The target is a DUF3158 family protein from Enterobacterales.

Target sequence: MNNDDNEESAARKSSLKGLLKAFKGKGELKALVQELREARIELQQRQPMLKQAVYELPGRNVPLILCSNPARSGVSYLRWRNLDNNRSGSVALQEAIQQPDASDELRDALMALEWRRQVLNTQLSVVIFMLRRIQPLTTRV

Starting binder sequence: MNKEIDKLFEQLVSILGSDEAKDLYKSFKEQVKKGKINEKKEIIYLLKMMKIIIDVIEKKEEEN

Folding the sequences together gives this model.
């Protein structure tokens, strides 16, 4: 059971394990850049999977979606949006969680998705920031 | 330069709340105050952030 769920988790861990190996080793900066690019691709590929998970929420009476919002760097990050009133971000999420007729199952699923959203966005931000700092160093040597 | 890393640290601490995340942020702030932060050390701190995130994900999966 958990092993089937671990295939997706293992794939995520395997891309990030490349980063951990570069951290532990004395690899060249070019090798670290390559691992960061691969991690960026895998993290970006997680975005549509998380967007799809919203449509599978129990009780499908919530008008929330996850949208890809571009940042100034051109990289997109996931953000909540309420399709009925166009509110976004934490306000949109909190309104759904605070509905008195929301089941505990729905509330737990929303909070789990919010945690995954925050983690994914943070991982991507860290990878993007590291790429910006390291890539110029590979051309200066 | 340090403001973007501070924002990432604040996000990390807010999401995880772990003592490891808070200690890493405290260590980073001390190095900034001492003027000891350079590009290489910034990368090391960012890699340590990723390690903390990965460790938390693994612990959460084990608890489930």
């Amino acid at each position: 059971m958990n092993n089937d769920d671990n295939e997706e988790s293992a794939a995520r861990k395997s891309s990030l394990k490349g980063l951990l190996k570069a951290f532990k080793g004395k690899g060249e900066l070019k090798a670290l850049v390559q691992e960061l690019r691969e991690a960026r691709i895998e993290l970006q590929q997680r975005q549509p999977m998380l967007k799809q998970a919203v449509y599978e929420l129990p009780g499908r009476n919530v008008p929330l979606i996850l949208c890809s919002n571009p940042a100034r760097s051109g990289v997109s990050y996931l953000r909540w949006r309420n399709l009925d009133n166009n509110r976004s971000g934490s306000v949109a999420l909190q309104e759904a969680i605070q509905q008195p007729d929301a089941s505990d199952e729905l509330r737990d699923a929303l909070m789990a998705l919010e945690w995954r959203r925050q983690v994914l966005n943070t991982q991507l931000s860290v990878v993007i920031f590291m790429l910006r700092r390291i890539q110029p160093l590979t051309t200066r040597v | 330069m340090n403001k973007e890393i501070d924002k990432l640290f604040e996000q990390l601490v807010s999401i995880l709340g772990s003592d490891e995340a808070k200690d890493l942020y405290k260590s980073f702030k001390e190095q900034v105050k001492k003027g000891k932060i350079n590009e290489k050390k910034e990368i090391i701190y960012l890699l340590k952030m990723m390690k903390i995130i990965i460790d938390v994900i693994e612990k959460k999966e084990e608890e489930n």

Every structure and outcome described here is a computed prediction, and none has been confirmed by experiment.

## Variant 1

We begin with L16N and E61Q. Binder Leu16 grazes target Trp115, and binder Glu61 forms a salt bridge with target Lys13. With these mutations, predicted affinity falls sharply, and no reliable complex emerges. Losing the charge pair may matter, as may making a helical leucine polar.

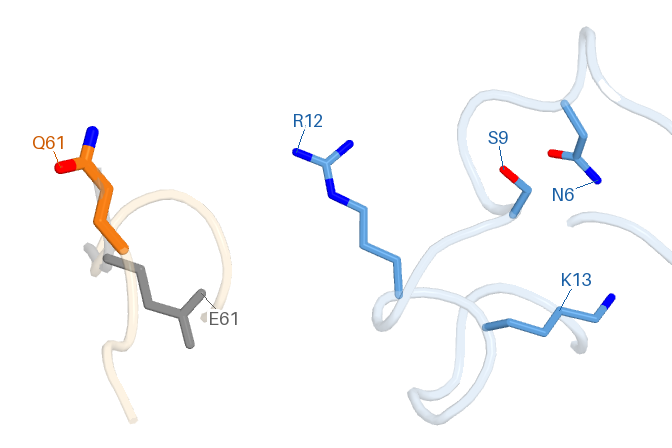
E61Q near target Arg12 and Lys13, with the old side chain gray, the new one orange and target residues blue. Each close-up shows one of several predicted models, with close polar atoms joined by dashes; the text goes by what most predictions agree on, which may be fewer bonds.

## Variant 2

The mutations are L46G, L47F and V56M. Binder Leu46 rests on target Val126, Phe129 and Met130, Leu47 on Phe23 and Met130, and Val56 on Trp115. The predicted hold is much looser, and the binder's placement becomes uncertain. Glycine removes a hydrophobic side chain and destabilizes helices, making L46G a plausible culprit.

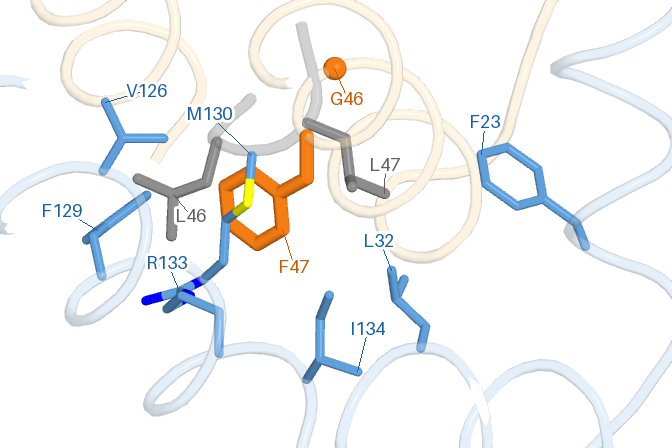
L47F and L46G near target Phe23, Val126, Phe129 and Met130.

## Variant 3

Next come E4D, I5E and L47I. Binder Glu4 and Ile5 lie against target Phe129, and Leu47 against Phe23 and Met130. Relative to the running best, still the starting design, the set is predicted to strongly disfavor complex formation. No dependable arrangement appears, perhaps because carboxylates crowd the aromatic ring.

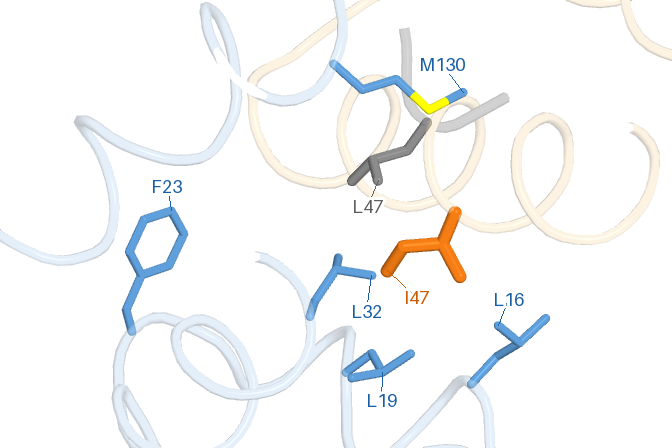
L47I near target Leu19, Phe23 and Met130.

## Variant 4

E4W and E39W replace binder glutamates, one touching target Phe129 and the other brushing Leu137 and Arg140. Predicted affinity drops steeply, and the binder finds no definite position. Bulky, neutral rings may be poor substitutes for acids near this arginine-rich stretch of target.

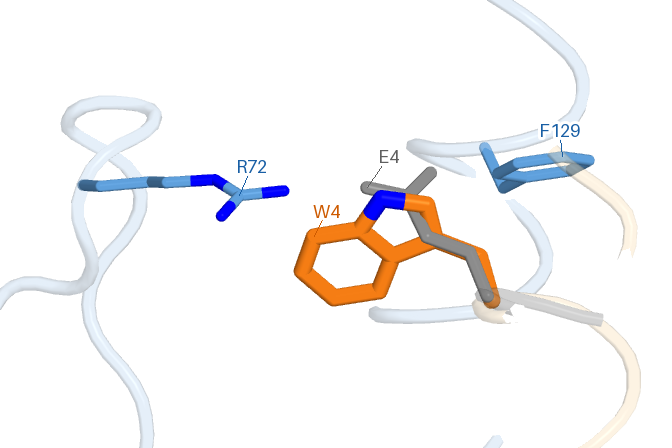
E4W, overlaid on the earlier pose, with target Arg72 and Phe129.

## Variant 5

Consider I5A, I15L and I57V. Binder Ile5 touches target Phe129, Ile15 touches Trp115 and Gln118, and Ile57 touches Val119. The modelled hold is tighter, and this becomes the running best.

Ala5 still reaches Phe129, and Val57 now meets Trp115. Leu15 contacts Gln118 and Val119 and makes a backbone hydrogen bond to Trp115, while binder Leu12 gains target Thr122. Smaller or reshaped nonpolar side chains may let the helices seat better, though no single mutation can be credited.

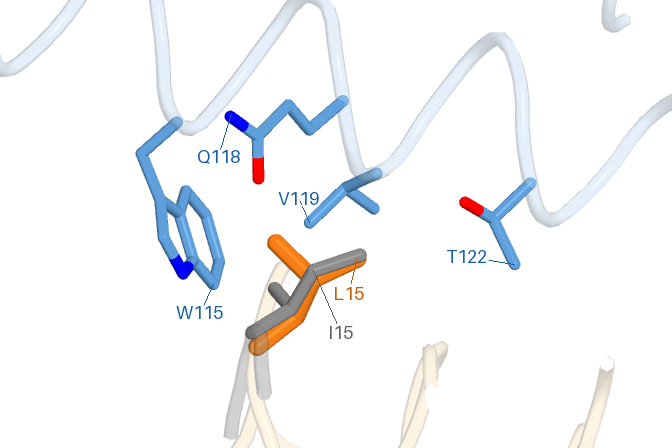
I15L with target Trp115, Gln118, Val119 and Thr122.

## Variant 6

This variant carries E39L, M50L and K60R. Binder Glu39 now pairs with target Arg133, Met50 sits on Gln123 and Val126, and Lys60 lies along Trp115. The predictions suggest that these mutations disfavor complex formation.

Each new side chain keeps the same partners, but Leu39 can only lean on Arg133. The lost salt bridge may contribute, although the other mutations could matter as much.

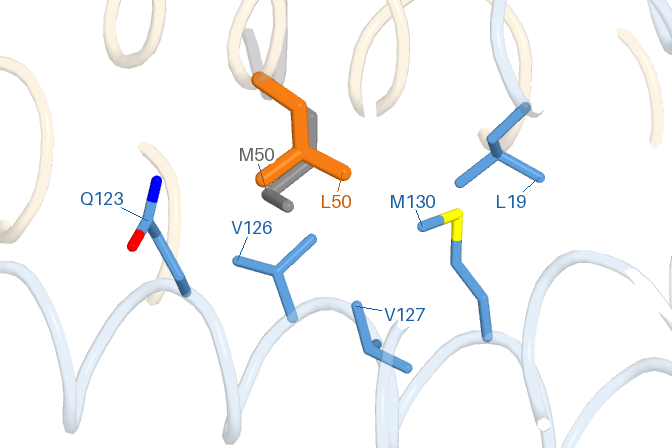
M50L near target Gln123, Val126 and Met130.

## Variant 7

A5D and L8V alter the binder's first helix, where Ala5 touches target Phe129 and Leu8 spans Ser125, Val126 and Phe129. Computed affinity falls heavily, with no trustworthy placement. As in variant 3, position 5 puts an acid beside the ring, and valine may be too short to replace Leu8.

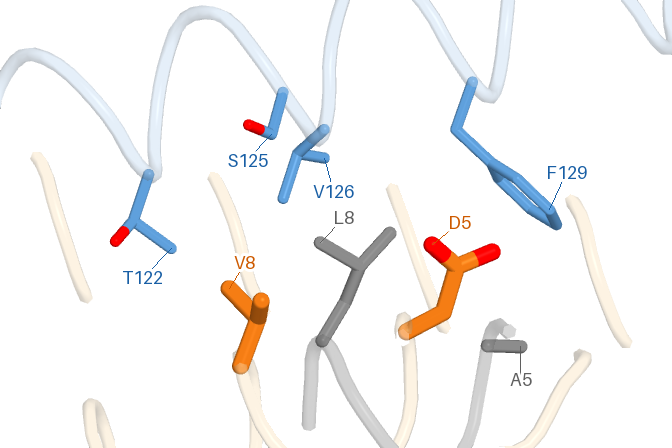
L8V and A5D, overlaid on the earlier pose, with target Ser125, Val126 and Phe129.

## Variant 8

Now take K48V and E61N. In the running best, binder Lys48 has no consistent partner, and Glu61 pairs with target Arg116. The expected hold is far looser, and the complex is poorly defined. Both variants that neutralize Glu61 fare badly, suggesting that its charge helps, though neither changes it alone.

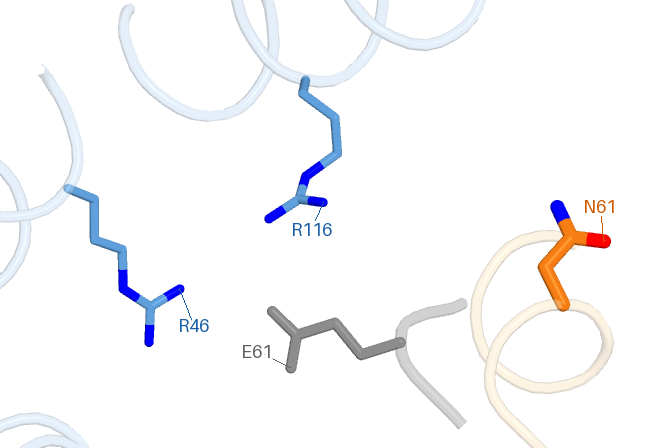
E61N, overlaid on the earlier pose, with target Arg46 and Arg116.

## Variant 9

The mutations are E4Y, Q11M and L12F. Binder Glu4 touches target Phe129 and pairs with Arg132. Leu12 rests on target Thr122, which Gln11 only skims. The set is predicted to strongly disfavor association, leaving the binding mode unresolved. Tyrosine cannot form the salt bridge, and added rings may crowd the helix.

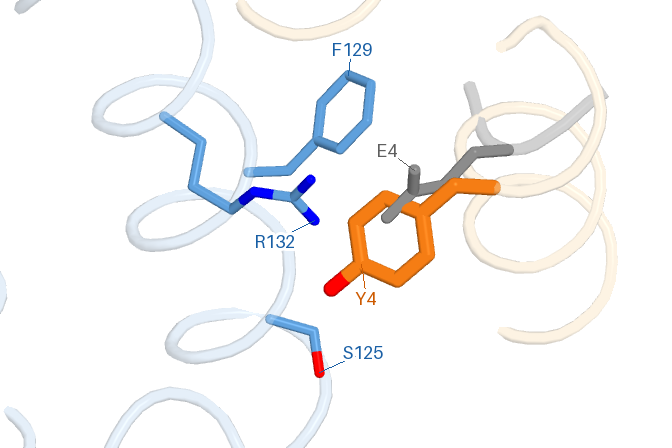
E4Y with target Ser125, Phe129 and Arg132.

## Variant 10

L15I restores an original residue and is paired with L47M. Binder Leu15 contacts target Trp115, Gln118 and Val119, while Leu47 contacts Leu19, Phe23 and Met130. Predicted affinity rises, and both mutations are carried forward.

Ile15 keeps the backbone hydrogen bond and adds packing against Trp115 and Thr122. Met47 retains Leu19 and Met130, and binder Ile53 gains Val119, although binder Leu46 loses Val126 and Met130. The gain may come from broader contact at position 15 or from methionine's flexible fit.

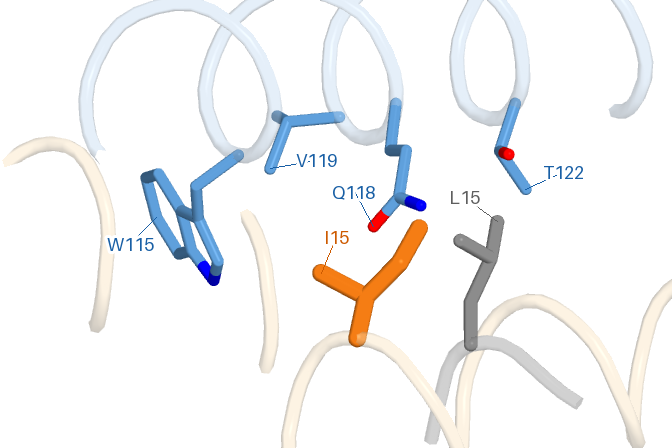
L15I with target Trp115, Gln118, Val119 and Thr122.

## Variant 11

Here E39L and K60R accompany M47L. Binder Glu39 pairs with target Arg133, Met47 touches Leu19 and Met130, and Lys60 touches Trp115. The modelled hold loosens greatly.

The binder shifts: Leu39 lands on target Trp115 and Val119, while Leu47 and Arg60 have no stable partners. Exchanging a charge for a hydrophobic side chain may encourage a competing placement in this background.

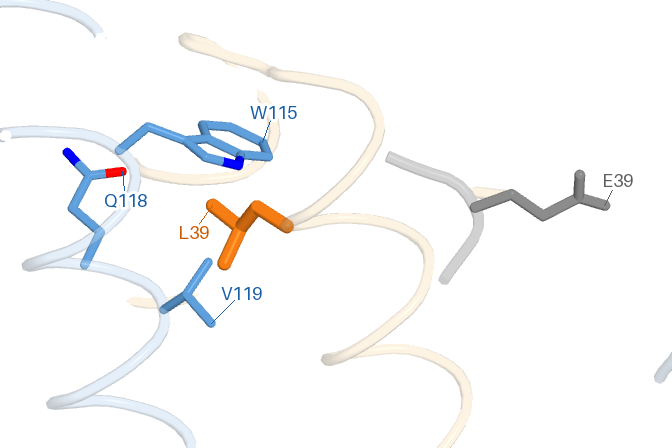
E39L near target Trp115, Gln118 and Val119, with the old binder overlaid on the new pose.

## Variant 12

Next are Q11R and I53F. Binder Gln11 grazes target Thr122, and Ile53 lies on Val119 and Gln123. Relative to the running best, the pair seems to strongly disfavor complex formation in the prediction.

Both new residues contact Thr122, and Phe53 keeps the old partners. However, binder Ile15 loses Val119 and its hydrogen bond to Trp115, and binder Val56 leaves Trp115. Added bulk may displace these neighbors.

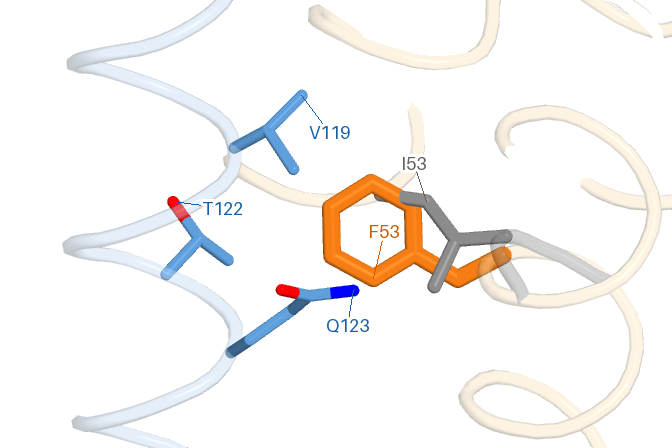
I53F near target Val119, Thr122 and Gln123, with the old binder overlaid on the new pose.

## Variant 13

This variant combines K40R, M47L and I53F. Binder Lys40 has no regular partner, Met47 touches target Leu19 and Met130, and Ile53 touches Val119 and Gln123. Predicted affinity falls a long way.

Arg40 stays free, Leu47 adds Phe23 and Leu32, and Phe53 adds Thr122. Yet the Ile15 hydrogen bond and the Val56 contact with target Trp115 vanish again. Phe53 may fit poorly in this background, and extra contacts evidently need not improve a design.

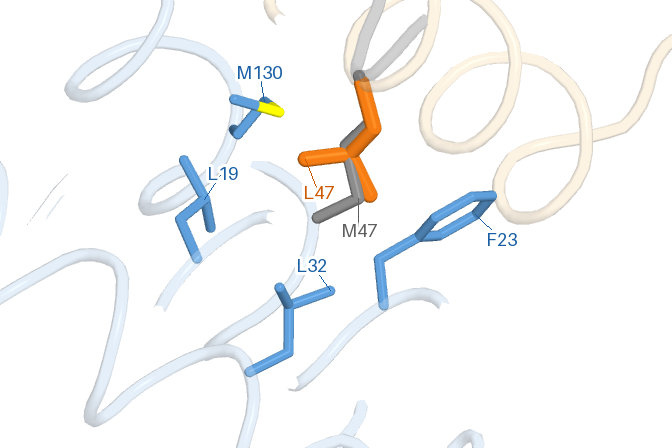
M47L near target Leu19, Phe23, Leu32 and Met130, with the old binder overlaid on the new pose.

## Variant 14

Consider E4D, L8M and M47T. Binder Glu4 meets target Phe129 and Arg132, Leu8 spans Ser125, Val126 and Phe129, and Met47 meets Leu19 and Met130. The computed hold is much weaker.

Met8 keeps its partners, but Asp4 loses the salt bridge and Thr47 touches only Phe23. Both are probably too short, and threonine is rather polar for this hydrophobic patch.

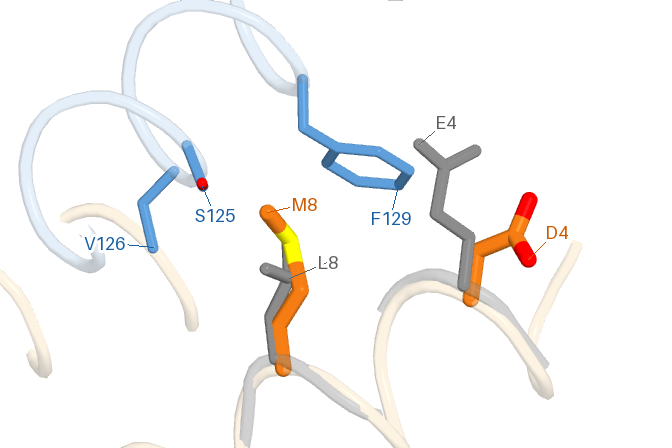
L8M and E4D near target Ser125, Val126 and Phe129, with the old binder overlaid on the new pose.

## Variant 15

The mutations are L12M, I15L and I54Q. Binder Leu12 touches target Thr122, Ile15 contacts Trp115, Gln118, Val119 and Thr122, and Ile54 just brushes Gln123. The set is predicted to favor complex formation and becomes the running best.

Met12 moves to Val126, and Leu15 keeps the backbone hydrogen bond with less packing. Gln54 lies against target Leu16 and hydrogen bonds to target Arg46 and Gln123. Its amide plausibly satisfies polar groups that isoleucine cannot, although its contribution is not isolated.

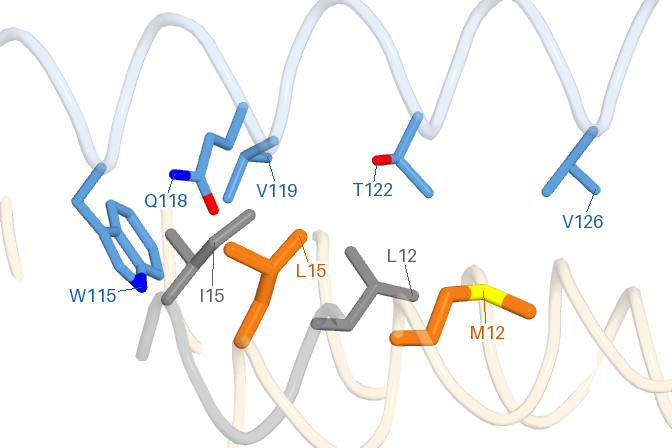
I15L and L12M with target Trp115, Gln118, Val119, Thr122 and Val126.

## Variant 16

M12L and K60Q change binder residues touching target Val126 and Trp115, respectively. Predicted affinity stays about where it was, so the running best stands.

Leu12 returns to Thr122, and Gln60 remains on Trp115. Unless the effects cancel, Lys60's charge is dispensable and Met12 explains little of the preceding gain.

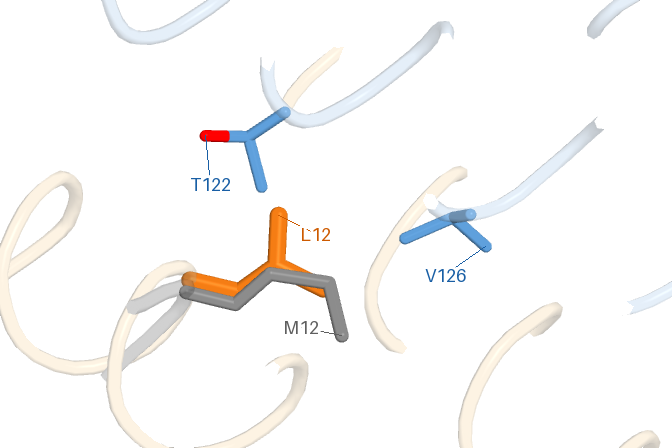
M12L with target Thr122 and Val126.

## Variant 17

Now take E39D and I43L. Binder Glu39 pairs with target Arg133, and Ile43 rests on Met130 and Ile134. The modelled hold is neither appreciably tighter nor looser, and neither mutation is kept.

Asp39 preserves the salt bridge, while Leu43 keeps its partners and adds Phe23. Conserving charge and hydrophobicity appears sufficient here.

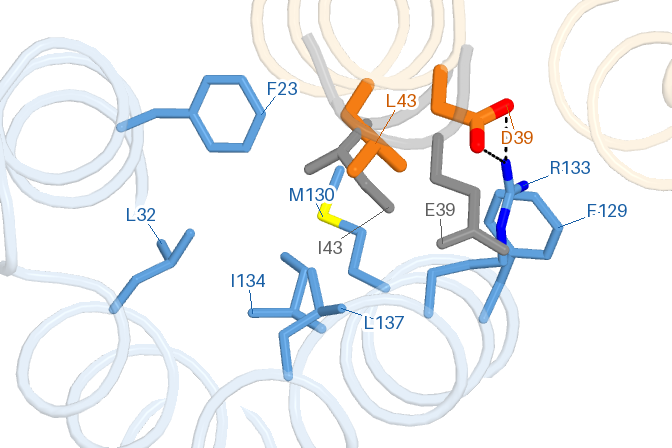
I43L and E39D near target Phe23, Met130, Arg133 and Ile134.

## Variant 18

This variant carries E42D, L46T and Q54H. Binder Glu42 meets target Phe129 and Arg133, Leu46 touches Phe129 and Met130, and Gln54 touches Leu16 and hydrogen bonds to Arg46 and Gln123. The predictions indicate that the set strongly disfavors complex formation.

Asp42 keeps its salt bridge, but it and Thr46 both lose Phe129. His54 touches target Leu16 and Lys17 without the hydrogen bonds. Binder Glu39 also loses Arg133, and Leu15 its bond to Trp115, so the cost is probably shared.

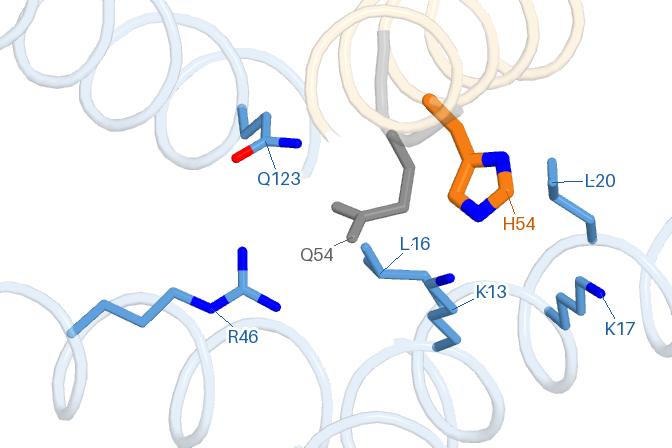
Q54H near target Leu16, Lys17, Arg46 and Gln123.

## Variant 19

Here E39L, M47L and I53F come together. Binder Glu39 pairs with target Arg133, and Ile53 touches Val119 and Gln123. Met47 now nestles among target Leu19, Leu20, Phe23, Leu32 and Met130. Predicted affinity is essentially unchanged, and the running best stands.

Leu39 touches Arg133 without a salt bridge, Leu47 keeps the same partners, and Phe53 adds Thr122. All have appeared in poorer variants, so their effects seem to depend on context. The contacts do not explain the tolerance here.

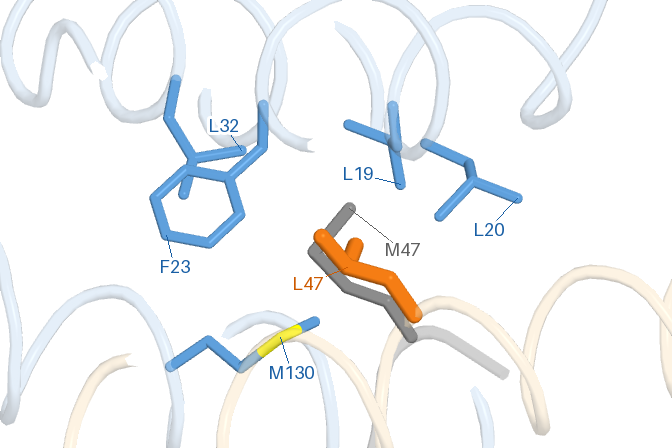
M47L with target Leu19, Leu20, Phe23, Leu32 and Met130.

## The resulting design

The overall best is variant 15, which differs from the start by I5A, L12M, I15L, L47M, I54Q and I57V. It is predicted to bind far better, with a confidently modelled interface.

Final binder sequence: MNKEADKLFEQMVSLLGSDEAKDLYKSFKEQVKKGKINEKKEIIYLMKMMKIIQDVVEKKEEEN

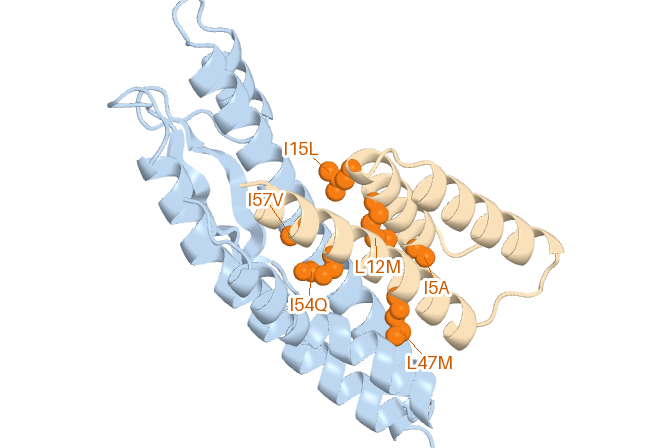
The final complex, with the target pale blue, the binder pale orange and side chains that differ from the start as orange spheres.

## What the target wants

The predictions favor a hydrophobic center built from the binder's first and third helices. Binder Leu8, Leu46 and Met50 cover the target surface around Val126, Phe129 and Met130, with alanine sufficient at position 5. Methionine or leucine at binder position 47 fills the patch around target Leu19 and Phe23, and isoleucine or leucine suits position 43. Near target Trp115 and Val119, the favored designs use aliphatic residues at binder positions 15, 53, 56 and 57 and preserve the backbone hydrogen bond from position 15.

Around this center, the predictions favor polar partners: binder Gln54 for target Arg46 and Gln123, Glu4 for Arg132, Glu42 for Arg133, and Asp55 and Glu58 for Lys17. An acid at binder position 39 also suits Arg133 but is not always required.

They argue against acids at binder position 5, small or polar residues at 46 and 47, replacing Glu4 or Leu8, and neutralizing Glu61. Phe53 is tolerated in only one tested background, and Arg60 appears only in poorer variants. Because the mutations always come in groups, these preferences remain inferences.